Tuning a nanobody against ribosomal protein bS16

The target was bS16, a protein of the small ribosomal subunit in the bacterium Xylella fastidiosa. Its binding site spanned two helices, a short strand and the neighboring loops.

Target sequence: MVKIRLTRGGAKKRPFYQIIVTDSRNKRDGRNIERVGHYNPVAQGAESRVVLNMARVEHWVRNGAQLTDKVRSLLKEVSKTQATAA

Starting nanobody: QGQLVESGGGLVQPGGSLRLSCADAGDTSSGAFMAWYRQAPGKERELVARILLGGITYYADFVKGRFTISRDNAKSTLYLQMNSLKPEDTAMYYCARERFIGGRIIDAYWGQGTRVTVSA

The predicted pose of the binder on its target:
């Protein structure tokens, strides 16, 4: 089925993950349907730790995409973020 | 555009229950976080609960399982079920729509609030 999951990128010293929508039936192709964000576990300074296009994530979830446990964990982390006063 | 209208507040005895509603009229919320905040007199507004897509929720520590946030997408309505209410829960409760941009939540849009008073 369609999943939203992380794929490892970056160098061994600088792990970096893309958050992608994939179809599990196409494992041989390794095909990404859509990139919806990224996760930088070693983000520093002005770098964002989690970046997500929430409109696209919502679209796929409404259409039956499954979230992996790691993606659910990142969304939980995002849900704790305090809103910035304008 | 969108207009948030809270309702369901009132006066209740300690241990009582209330269900707050927030009508999100005229807005097709895509990718937005929805939240309840509260503000007691003389205090800063604080997050009570947040709900994201897929039923992912967050609750402030003081909630301790007493409140439940939910969303009815068909009715464009956000709810806060409040059980086991305490005098400390007395506050103005606000519905908010929040955007997640650049790794943080910005551009919160607020309703006018509904008052909850918990008094013996």
């Amino acid at each position: 089925m369609v999943k939203i999951r992380l794929t490892r990128g970056g160098a061994k010293k600088r792990p970096f993950y893309q958050i992608i929508v994939t179809d599990s039936r196409n494992k041989r192709d390794g095909r990404n349907i859509e990139r919806v964000g990224h996760y930088n576990p070693v983000a520093q300074g002005a770098e964002s730790r989690v970046v997500l296009n929430m409109a696209r994530v919502e679209h796929w979830v409404r259409n039956g995409a499954q979230l992996t446990d790691k993606v659910r964990s990142l969304l939980k982390e995002v849900s704790k973020t305090q809103a910035t006063a304008a | 555009q969108g207009q948030l209208v809270e309702s369901g507040g009132g006066l209740v005895q300690p241990g009582g229950s209330l269900r707050l509603s927030c009508a999100d009229a005229g807005d097709t919320s895509s990718g937005a976080f929805m939240a309840w905040y509260r503000q007691a007199p003389g205090k800063e507004r604080e997050l009570v609960a947040r709900i994201l897509l897929g039923g992912i929720t967050y609750y402030a520590d003081f909630v301790k399982g007493r409140f439940t946030i939910s969303r009815d997408n068909a009715k464009s309505t956000l709810y806060l079920q409040m059980n086991s209410l305490k005098p400390e829960d007395t506050a103005m409760y606000y519905c908010a729509r929040e955007r997640f941009i650049g790794g943080r939540i910005i551009d919160a849009y607020w309703g006018q609030g509904t008052r909850v008073t918990v008094s013996a």

Residues are numbered sequentially along each chain, not by an antibody scheme. At the start, the nanobody's CDR1 and CDR2 loops lay against the target helices around Met54 and Ser79, while CDR3 reached from target Ser48 to Thr84. All structures and outcomes here came from computer prediction, and none was measured in an assay. Each design added one mutation to the best sequence so far, called the baseline.

The first mutation, R50N, replaced a CDR2 arginine that rested on target Ser79 and hydrogen-bonded to the backbone of Ser79 and Thr81. There was reason to expect much weaker binding, and the baseline stood. The variant could not be placed reliably on the target. Asparagine was probably too short to reach the backbone as arginine had.

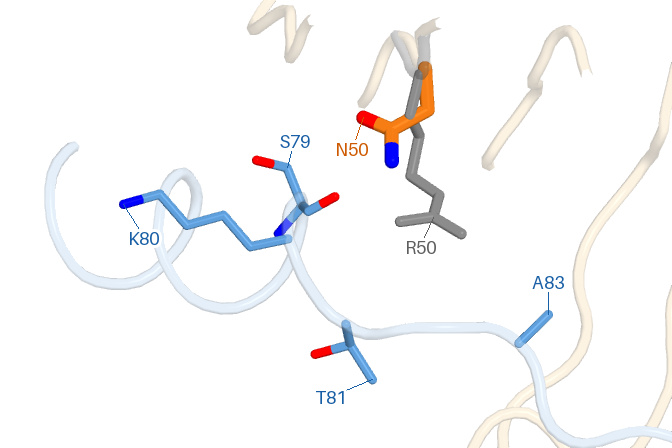
R50N laid onto the earlier design's pose, with the old side chain gray, the new one orange and target Ser79, Lys80, Thr81 and Ala83 blue. Only one of the repeated predictions is pictured each time, with dashes for its possible hydrogen bonds; the text counts only contacts that most of the models share.

T57S removed a methyl group from the binder's Thr57, whose backbone hydrogen-bonded to target Lys76. The predicted interaction suffered, and threonine stayed. No dependable pose emerged. Serine can make the same backbone bond, so threonine's branched side chain may have helped by keeping this stretch extended.

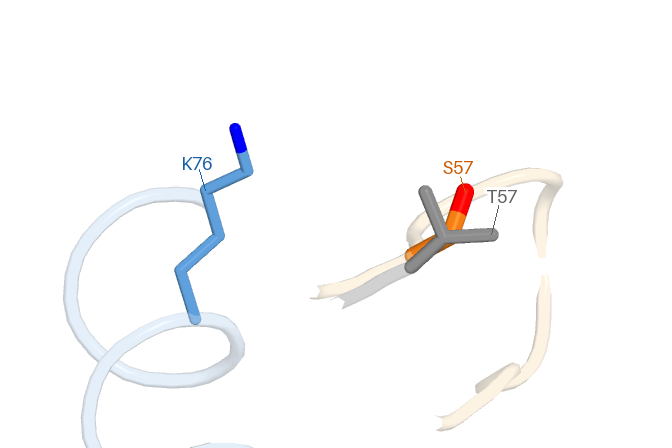
T57S beside target Lys76.

In CDR3, F100R put a charge in place of a ring that lay against target Val50, Met54 and Val78. Owing to this mutation, the modelled complex weakened, and the design was dropped. Its binding geometry was uncertain, but arginine would likely pay a price for shedding water among those nonpolar side chains.

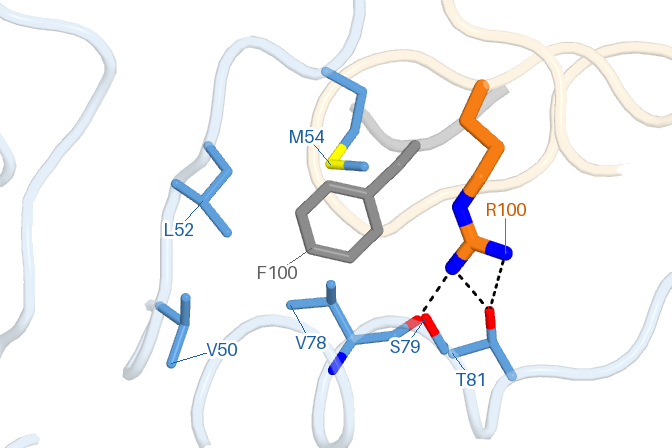
F100R with target Val50, Leu52, Met54 and Val78.

L53I changed the branching of a CDR2 leucine that touched Met54, Val57, Glu58 and Val61 along one target helix. The prediction gave reason to expect stronger binding, and this became the baseline. Ile53 kept those partners except Val61, and the binder's neighboring Leu52 gained contact with target Leu75. Branching closer to the backbone may have seated the loop better across both helices.

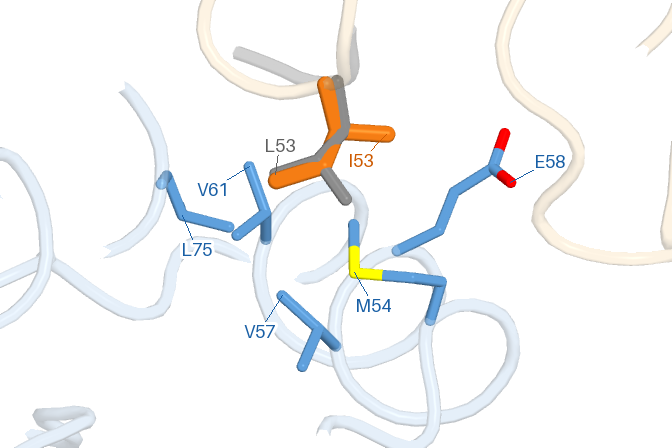
L53I with target Met54, Val57, Glu58, Val61 and Leu75.

L52I made the same swap at the binder's Leu52, which now leaned on target Leu75 and Ser79. The computed interaction benefited, and the mutation was carried forward. Ile52 touched the same residues, so the contacts alone did not explain the gain. A closer fit or a less flexible loop could have contributed.

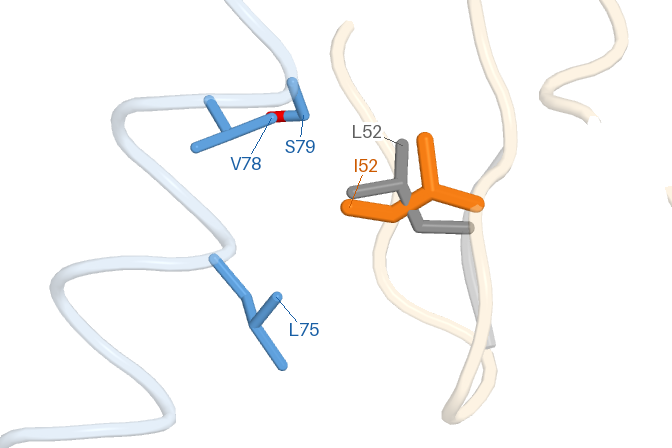
L52I next to target Leu75, Val78 and Ser79.

G54L added a side chain to a CDR2 glycine that only grazed target Val61 and Arg72. With this mutation the complex was predicted to strengthen, and it joined the baseline. Leu54 settled against target Val61, probably covering nonpolar surface that glycine had left exposed.

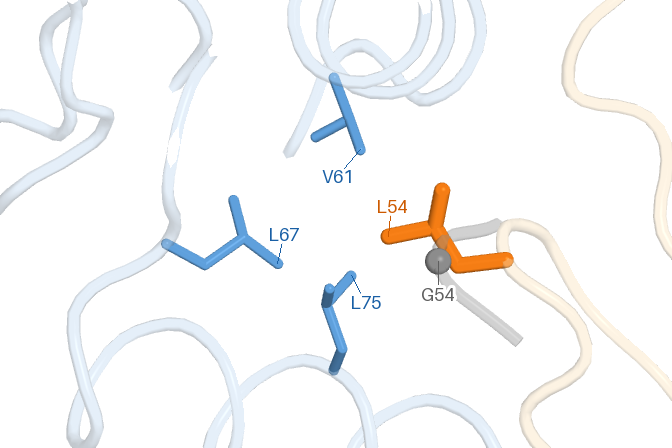
G54L with target Val61, Leu67 and Leu75.

I56P introduced proline where the binder's Ile56 met target Leu75 and Lys76. Binding was expected to be far weaker, so isoleucine remained. There was no trustworthy pose to inspect. Proline restricts the backbone and lacks an amide hydrogen, so it may have distorted CDR2 right beside the bond from binder Thr57 to target Lys76.

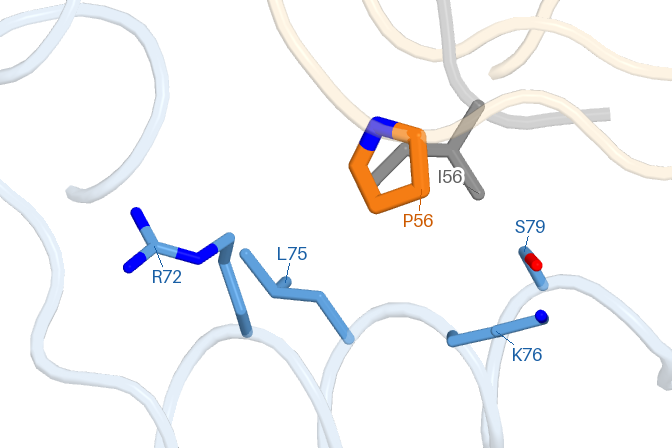
I56P near target Arg72, Leu75, Lys76 and Ser79.

D107V replaced a CDR3 aspartate that had no consistent contact with the target. The modelled interaction benefited, making this the new baseline. Val107 only brushed target Ala83, hardly enough to explain the result. Removing a charge or favoring an extended backbone might have helped indirectly.

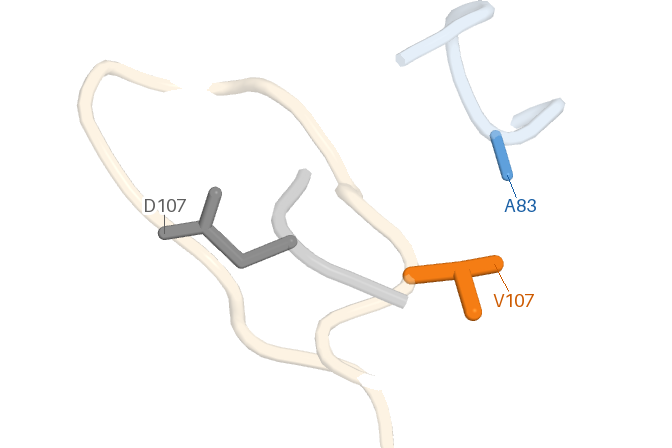
D107V near target Ala83, with the old binder laid onto the new pose.

F100Y added a hydroxyl to the binder's Phe100, which in this baseline touched target Val51, Leu52, Met54 and Val78. The predicted complex held together about as before, and phenylalanine was retained. Tyr100 hydrogen-bonded to the backbone of target Val50 and kept the ring's contacts except Val51, while binder Ile52 lost target Leu75. The gains and losses plausibly cancelled.

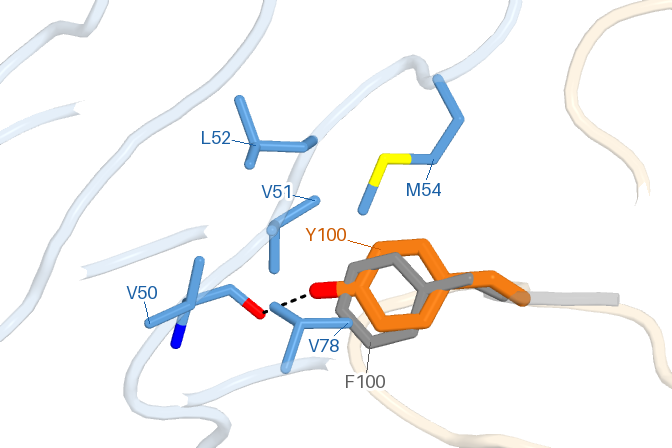
F100Y among target Val50, Val51, Leu52, Met54 and Val78.

R104L exchanged a CDR3 arginine resting on target Thr84 for a shorter, uncharged residue. There was reason to expect neither stronger nor weaker binding, and the baseline was unchanged. Leu104 made only glancing contact with Thr84, suggesting that arginine's packing and charge had contributed little.

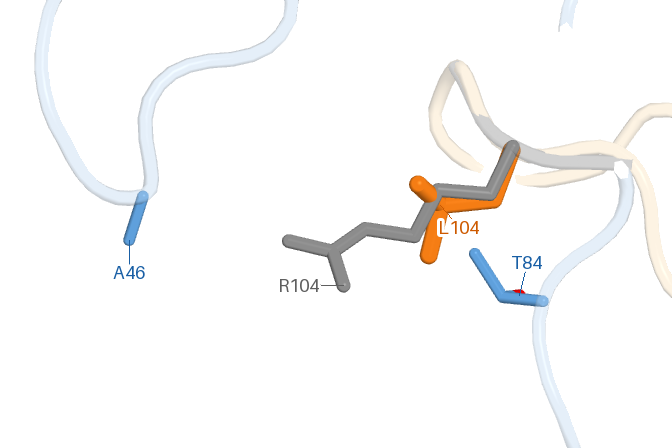
R104L with target Ala46 and Thr84.

Y58T removed a CDR2 aromatic ring that lay against target Ser79 and Lys80. The computed interaction was essentially unaffected, and the mutation was not adopted. Thr58 reached both residues, so a large ring appeared unnecessary there.

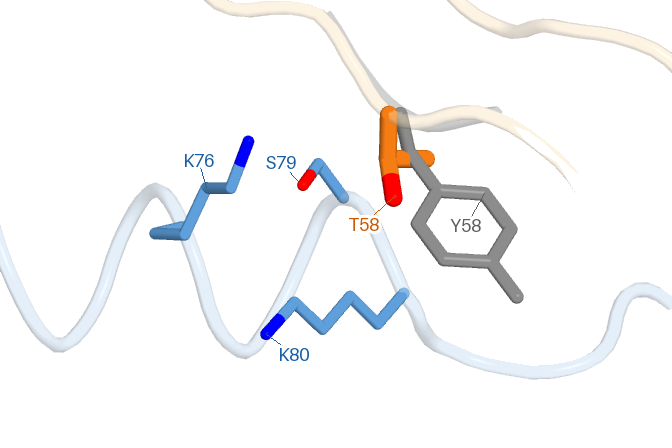
Y58T beside target Lys76, Ser79 and Lys80.

F100I put a branched aliphatic side chain where the binder's Phe100 met target Val51, Leu52, Met54 and Val78. Owing to the swap, the modelled complex weakened greatly, and the design was set aside. Ile100 held only Met54 and Val78. In CDR2, Leu54 gained target Leu67, but Ile52 lost target Ser79 and Ile53 lost target Val57. With tyrosine tolerated and both arginine and isoleucine disfavored, position 100 seemed to need the reach and flat face of an aromatic ring.

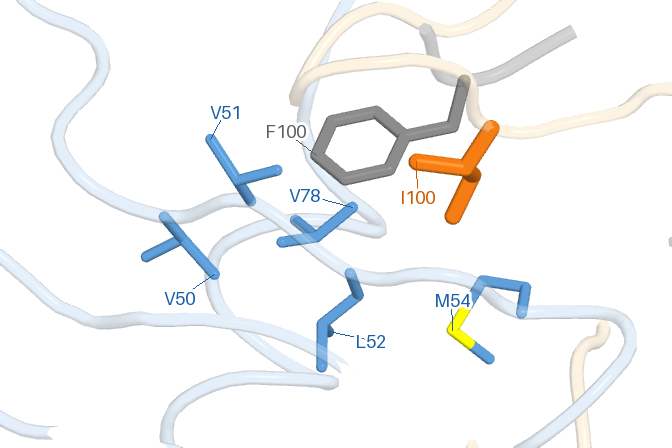
F100I among target Val50, Val51, Leu52, Met54 and Val78.

I105Y enlarged a CDR3 isoleucine that sat against target Thr81 and Ala83 and hydrogen-bonded through its backbone to Thr84. Much weaker binding was to be expected, and the baseline stood. Tyr105 kept those partners, touched target Val78 and hydrogen-bonded to its backbone. Elsewhere, however, binder Phe33 lost target Val78, binder Ile52 lost target Leu75, and binder Gly31 lost its hydrogen bond to target Glu58. The ring may have won its own contacts by displacing the other loops.

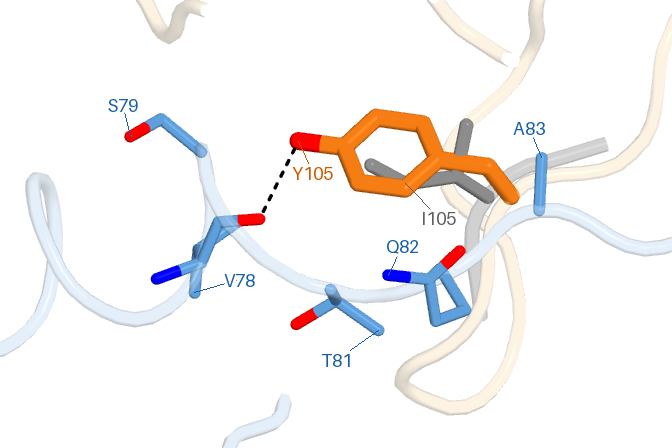
I105Y with target Val78, Ser79, Thr81, Gln82 and Ala83.

G103L added bulk at a CDR3 glycine that skimmed target Ser48, Val50 and Val51. The predicted interaction suffered, so glycine stayed. Leu103 made only faint contacts, while binder Phe100 lost target Val51 and binder Gly102 lost its backbone hydrogen bond to target Ser48. The turn probably relied on glycine's small size or backbone freedom.

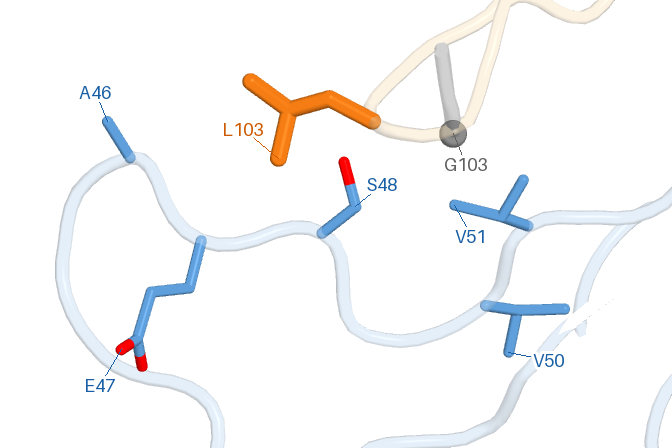
G103L near target Ala46, Glu47, Ser48, Val50 and Val51.

In CDR1, S29R replaced a serine with no lasting target contact. The computed complex stayed about as stable as before, and serine was kept. Arg29 found no steady partner either, presumably because this position lay outside the interface.

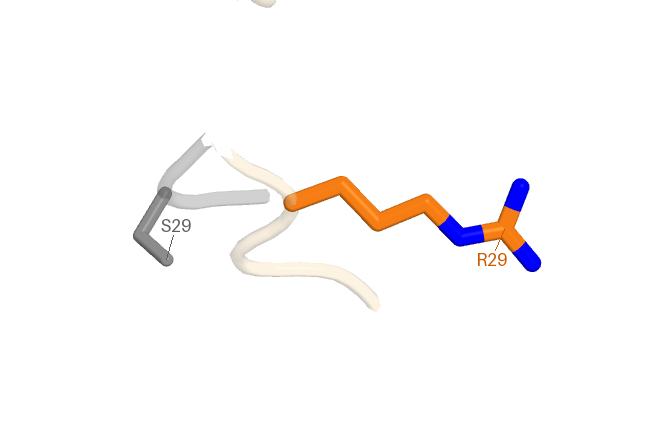
S29R, with no target residue close enough to be drawn.

I105F placed a ring without a hydroxyl at the binder's Ile105, the residue lying along target Thr81, Ala83 and Thr84. There was reason to expect far weaker binding, and the mutation was discarded. Phe105 reached target Val78, and binder Gly31, Phe33 and Ile52 lost the same contacts as with tyrosine. That pointed to the ring's bulk, rather than the hydroxyl, as the likely problem in both designs.

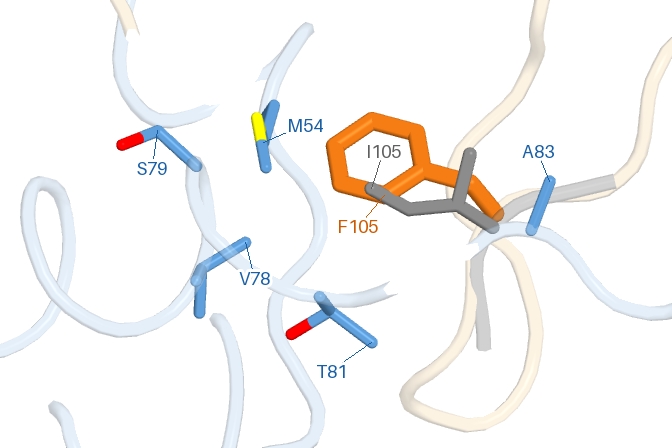
I105F with target Met54, Val78, Ser79, Thr81 and Ala83.

The best design combined L53I, L52I, G54L and D107V. It had a confidently modelled interface and was predicted to bind far better than the starting nanobody.

Final nanobody: QGQLVESGGGLVQPGGSLRLSCADAGDTSSGAFMAWYRQAPGKERELVARIIILGITYYADFVKGRFTISRDNAKSTLYLQMNSLKPEDTAMYYCARERFIGGRIIVAYWGQGTRVTVSA

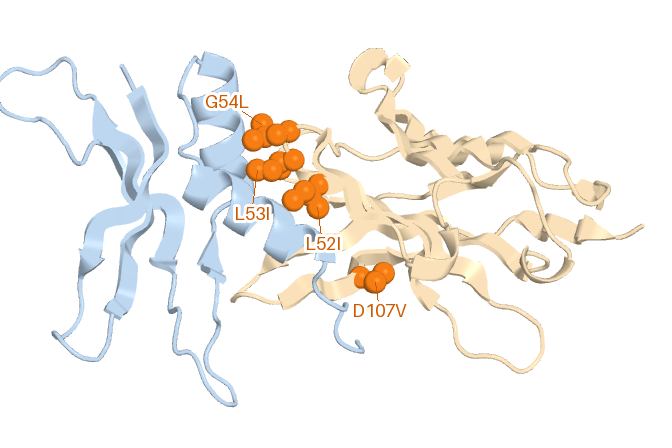
The whole final complex, with the target pale blue, the binder pale orange and the side chains that differ from the start as orange spheres.

Against this target, the predictions favored a nonpolar CDR2 fitted to the helices, with isoleucines at binder positions 52, 53 and 56 and a leucine at 54 covering target Met54, Val57, Val61 and Leu75. In CDR3 they favored phenylalanine or tyrosine at 100, facing target Leu52, Met54 and Val78, and a compact isoleucine at 105. Valine was preferred to aspartate at binder position 107, for reasons the contacts left unclear. Around this core, the binder's long Arg50 bonded to the target backbone, and the backbones of its Gly31, Thr57, Gly102 and Ile105 supplied further hydrogen bonds. Binder positions 29, 58 and 104 each tolerated the one substitution tried.

The predictions argued against shortening the binder's Arg50, trimming Thr57 to serine, putting proline at 56, adding bulk at Gly103, removing the ring at 100 or introducing one at 105. Shape appeared to matter as much as hydrophobicity, and a new contact brought no predicted gain when it came at the expense of contacts elsewhere in the interface.